Biochemist: The target is Trafficking protein particle complex subunit 2-like protein, from Kickxellaceae.

Target sequence: MKLRCIAILNRQDIPVYMRSFDDAPSEESTVKYQYLAHTSVDVIEERMANAKSSSDLYLGLLQTVGELAIYGYVLNTGARILLVISVPESVVRSAAIREIFQQIHAGYIALICNPFNEGGKLVSSKFDLIINELGRVHAA

Starting minibinder: GEEEISEEEREVIEEYPEEFEEIKRFFGLLERILRIFHPGISEEEFDKRLAKARKRYVKYFSEVYGKPLEIVEKLLRIYARQ

Structural biologist: The structures and binding effects we discuss are all computed predictions, not measurements.

Biochemist: Step 1 makes L29I and R56D in the binder. L29, in helix 2, touches target E27, E28 and V31; R56, in helix 3, forms salt bridges with target D13, D42 and E45. Stronger binder, weaker binder, or no change?

Structural biologist: Predicted to be much weaker, with no reliable pose. Aspartate probably repels that acidic patch. The starting design remains our reference, the best so far, on which each step builds.

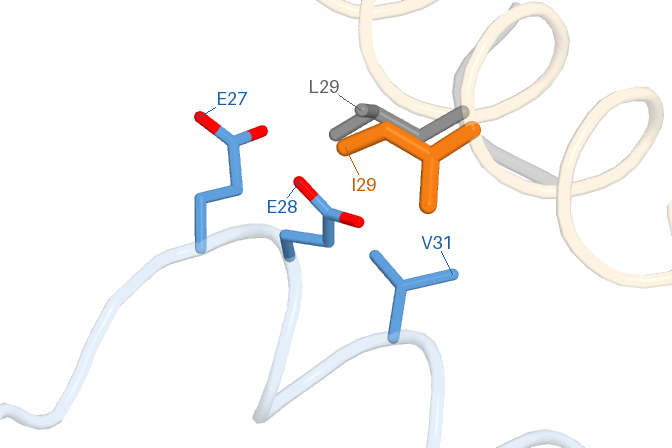
L29I beside target E27, E28 and V31, with the old side chain gray, the new one orange and target residues blue. Only one of the repeated predictions is pictured each time, with dashes for its possible hydrogen bonds; the text follows the consensus of the predictions, so the two can differ.

Biochemist: Step 2 is L34F and R49V. L34 rests on target Y35, which R49 only grazes. Does the pair help, hurt, or do neither?

Structural biologist: It hurts badly in the prediction, leaving no convincing placement. Phenylalanine may be too bulky beside Y35, though R49V could contribute.

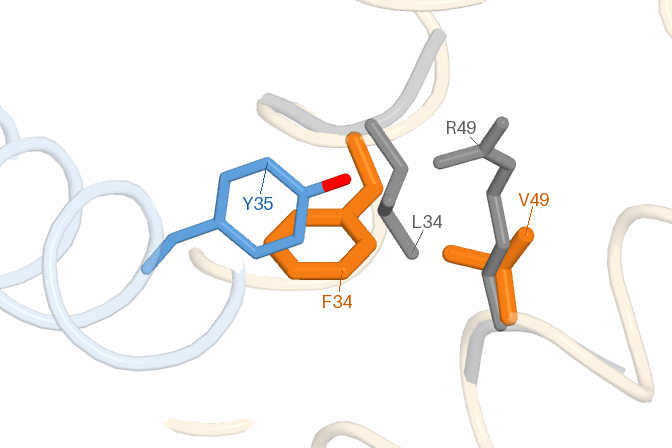
L34F and R49V near target Y35, overlaid on the earlier pose.

Biochemist: Step 3 pairs I33F with R56K. I33 touches target E28, V31 and K32, and R56 faces the acidic patch. Could they tighten the hold?

Structural biologist: No, the modelled hold is far looser, and the pose is uncertain. Lysine preserves the charge, so I suspect crowding at 33 or the loss of arginine's hydrogen-bonding geometry.

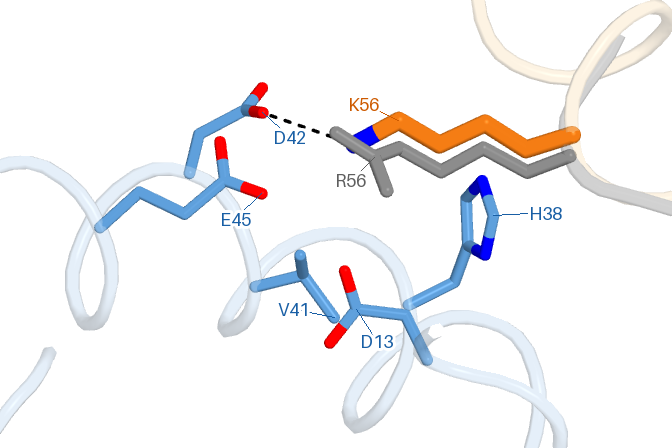
R56K among target D13, H38, V41, D42 and E45.

Biochemist: Step 4 changes the same residues, with I33V and R56H. True or false: this binds less well than the reference.

Structural biologist: False; it is predicted to bind far better and becomes the reference. V33 packs against target V31, K32 and Y35, while H56 hydrogen-bonds to target H38 and the D13 backbone. Shorter side chains may let both helices settle better, but I can't credit either alone.

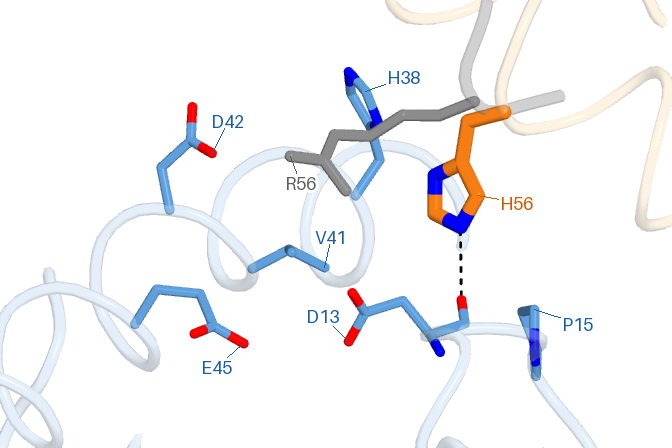
R56H with target D13, H38, D42 and their neighbours.

Biochemist: Step 5 brings L34I and F37L in helix 2. Both old residues touch target Y35, and F37 also reaches K32, L36 and V65. Keep or drop?

Structural biologist: Keep; predicted binding improves, so this is the new reference. Both positions retain their partners, and binder R49 gains a hydrogen bond to Y35, although H56 loses its bonds to target D13 and H38. The reshaped hydrophobic pair may fit around Y35 more comfortably.

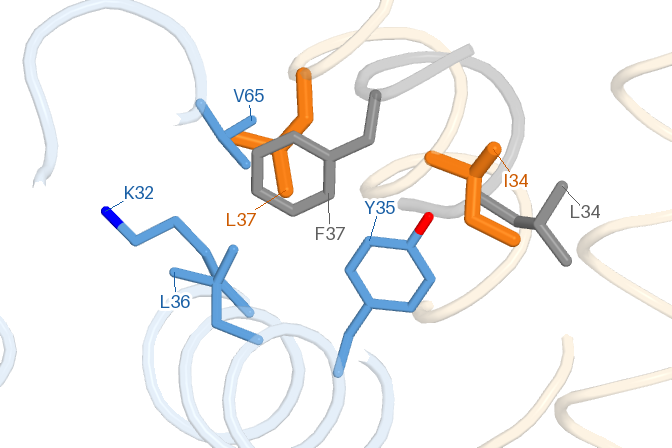
F37L and L34I against target K32, Y35, L36 and V65.

Biochemist: Step 6 combines L29I, H38F and Y57E. L29 touches target E27, E28 and V31; the binder's loop residue H38 hydrogen-bonds to target Y35; Y57 bonds to the backbone of target Q34. Stronger, weaker, or unchanged?

Structural biologist: Stronger by prediction, and all three enter the reference. I29 keeps its partners, F38 lies against target Y35 and V65, and E57 hydrogen-bonds to target Q34 and H38. Wider hydrophobic coverage and new polar bonds may both help. Since L29I is tolerated here, R56D is the likelier problem in step 1.

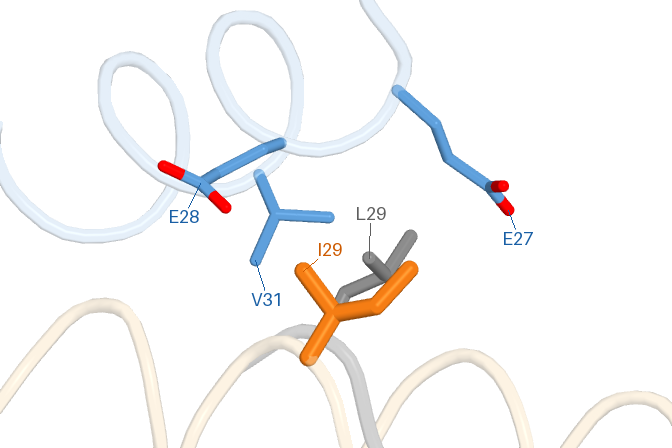
L29I next to target E27, E28 and V31.

Biochemist: Step 7 tries L37M and Y60R. L37 covers target K32, Y35, L36 and V65, while Y60 meets target P15 and Q34. Helpful, harmful, or neutral?

Structural biologist: Harmful, in the model. The binder adopts a different pose, with M37 near target L111 and F127, and R60 paired with target D56. Perhaps disturbing two packing residues makes the original site less attractive.

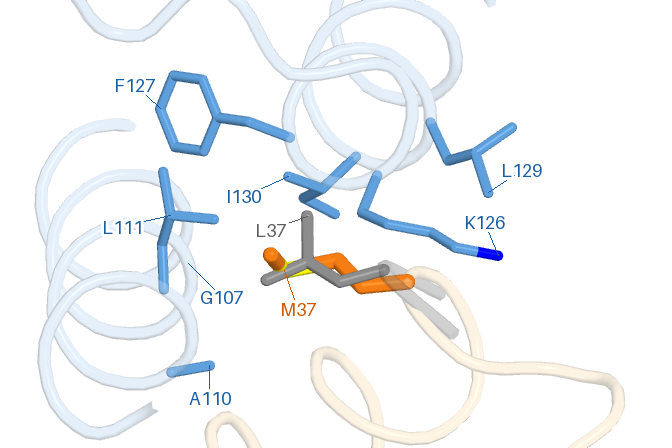
L37M near target A110, L111, F127 and I130, with the old binder overlaid on the new pose.

Biochemist: Step 8 is E57A and E63V in helix 3. E57 bonds to target Q34 and H38, and E63 leans on target I14. A tighter hold?

Structural biologist: No, a looser one is expected. V63 still touches I14, but A57 has no lasting contact, so the missing hydrogen bonds are the likely cost.

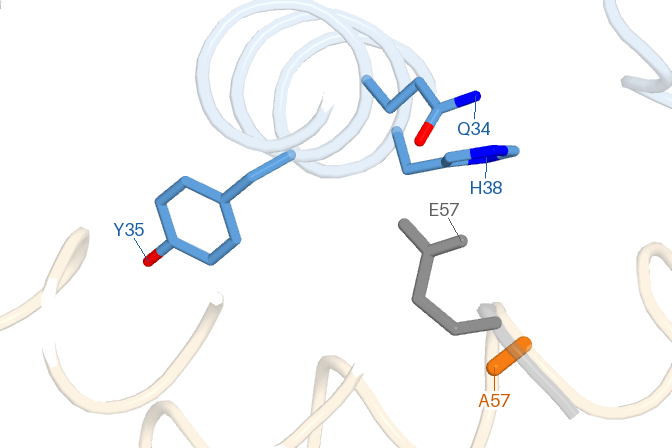
E57A facing target Q34, Y35 and H38.

Biochemist: Step 9 makes K52R and S62A. K52 forms a salt bridge with target D42, whereas S62 has no regular partner. True or false: binding falls below the reference.

Structural biologist: False; computed binding is about the same, and the reference stands. Arginine preserves the bridge and A62 stays unengaged, suggesting that either positive side chain serves at 52.

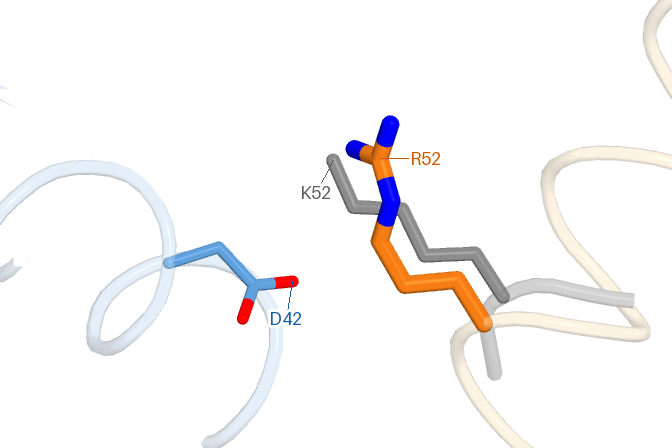
K52R beside target D42.

Biochemist: Step 10 has V72A and I78V in helix 4, where neither residue steadily contacts the target. Would you keep them?

Structural biologist: Either way; predicted binding hardly shifts, so we stay with the reference. The smaller replacements also sit outside the interface, which probably explains it.

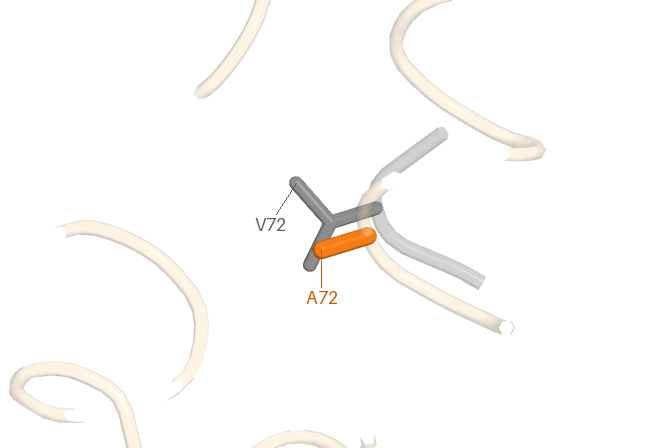
V72A, with no target residue close enough to show.

Biochemist: Step 11 is E9D, I36K and F46L. I36 brushes target E28, and the others lack stable contacts. Which bin: stronger, weaker, or no change?

Structural biologist: No real change is predicted, and none carries forward. K36 gains a salt bridge to E28, but some packing on target V31, Y35 and L36 is lost. The gains and losses may cancel.

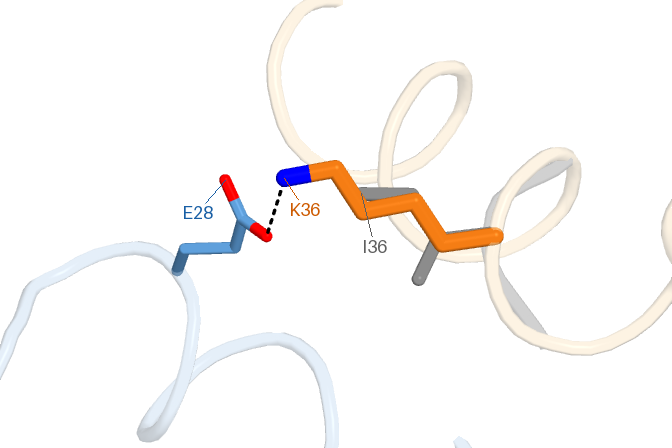
I36K beside target E28.

Biochemist: Step 12 introduces I29N and V33E. Both old residues touch target V31, with I29 also on E27 and E28, and V33 on K32. How do you rate them?

Structural biologist: They hurt predicted binding severely, and no dependable pose emerges. Polar groups probably cover V31 poorly, and glutamate may also repel target E28.

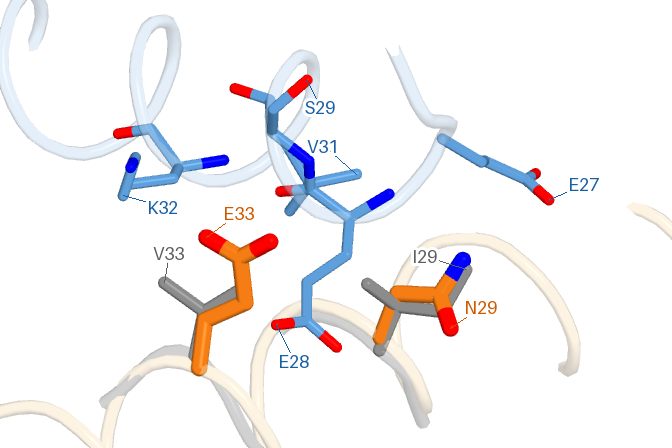
V33E and I29N near target E27, E28, V31 and K32, overlaid on the earlier pose.

Biochemist: Step 13 is L30V and R32D in helix 2. L30 spans target V31 and Y35, while R32 skims target E28. Could these grip more tightly?

Structural biologist: No, the computed grip is far looser. V30 scarcely reaches V31, D32 has no steady partner, and binder R25 stops packing against target E27. Valine seems too short, and a negative charge near E28 may add to the damage.

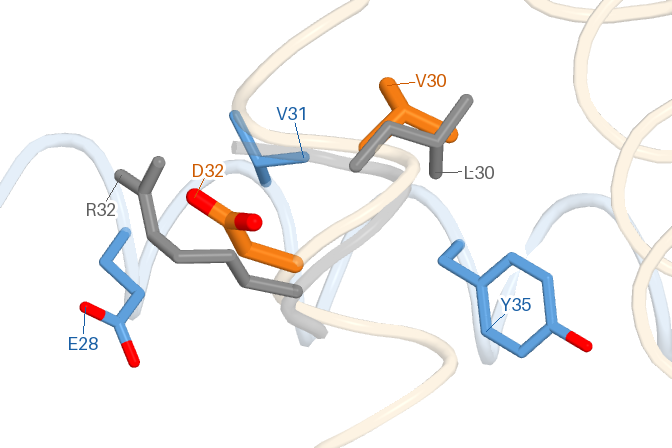
L30V and R32D opposite target E28, V31 and Y35.

Biochemist: Step 14 makes K52I and Y60Q. K52 pairs with target D42, and Y60 rests on target P15 and Q34. True or false: this binds less well.

Structural biologist: True, far less well by prediction, with no trustworthy placement. Removing both a salt bridge and an aromatic surface plausibly unmoors helix 3.

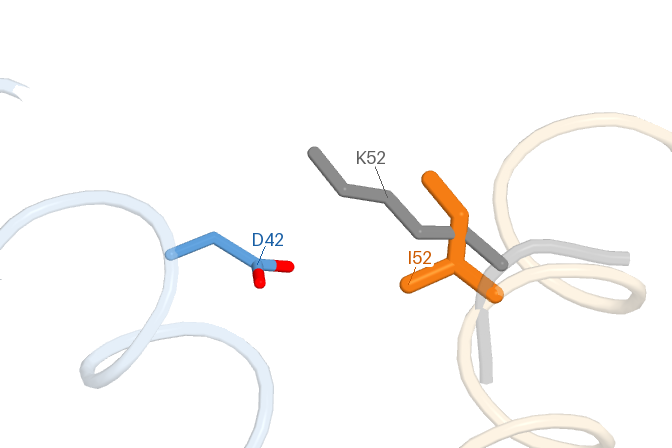
K52I near target D42, overlaid on the earlier pose.

Biochemist: Step 15 has I34L and E57H. I34 touches target Y35, and E57 bonds to target Q34 and H38. Keep or drop?

Structural biologist: Drop; modelled binding suffers. L34 still meets Y35, and H57 packs against target Q34, Y35 and H38 without the hydrogen bonds. As with E57A, their loss may matter, though the reversion at 34 could too.

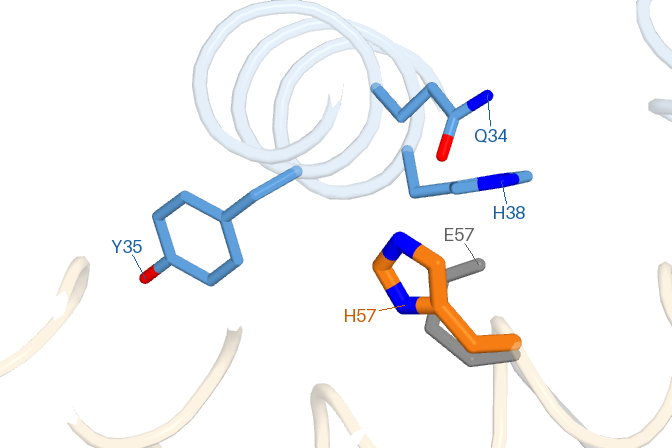
E57H against target Q34, Y35 and H38.

Biochemist: Step 16 is I34W and H56L. I34 sits on target Y35; H56 touches target H38 and now hydrogen-bonds to D42. Stronger, weaker, or the same?

Structural biologist: Much weaker in the prediction, with the pose unresolved. Tryptophan may crowd Y35, echoing L34F, and leucine cannot hydrogen-bond to D42.

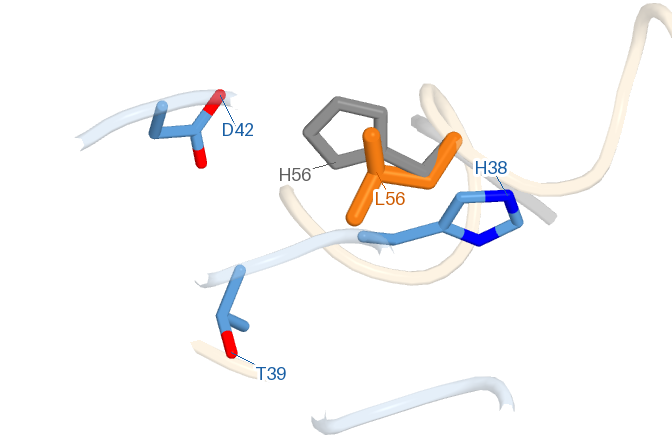
H56L near target H38, T39 and D42, overlaid on the earlier pose.

Biochemist: Which design comes out best overall?

Structural biologist: The one from step 6, predicted to bind far better than the start, with a confidently modelled interface. It carries L29I, I33V, L34I, F37L, H38F, R56H and Y57E.

Final sequence: GEEEISEEEREVIEEYPEEFEEIKRFFGILERVIRILFPGISEEEFDKRLAKARKHEVKYFSEVYGKPLEIVEKLLRIYARQ

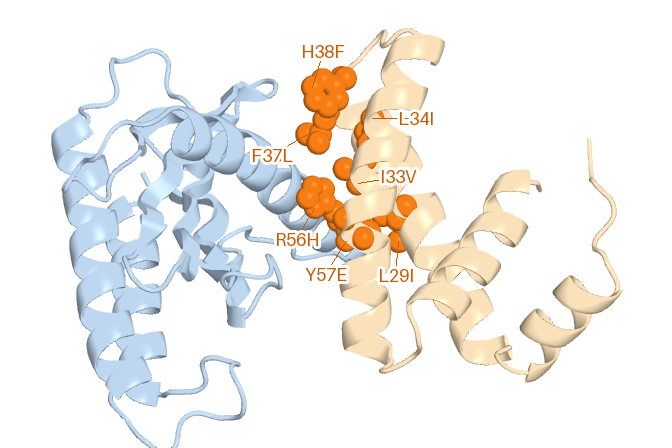
The final complex, with the target pale blue, the binder pale orange and the mutated side chains as orange spheres.

Biochemist: So what does this target want from a binder?

Structural biologist: The predictions favor a hydrophobic face over target V31, K32, Y35 and V65: aliphatic I29, L30, V33, I34 and L37, followed by aromatic F38. At its edge, binder R25 pairs with target E27. On helix 3, they favor lysine or arginine at 52 for target D42, histidine at 56 for target H38 and D42, glutamate at 57 for target Q34 and H38, and tyrosine at 60 against target P15 and Q34.

Because the mutations come in groups, individual blame is tentative. Still, the predictions argue against aromatics at 33 or 34, polar residues at 29 and 33, a shorter side chain at 30, aspartate at 32 or 56, and giving up the charge at 52, the hydrogen bonds at 56 and 57, or the ring at 60.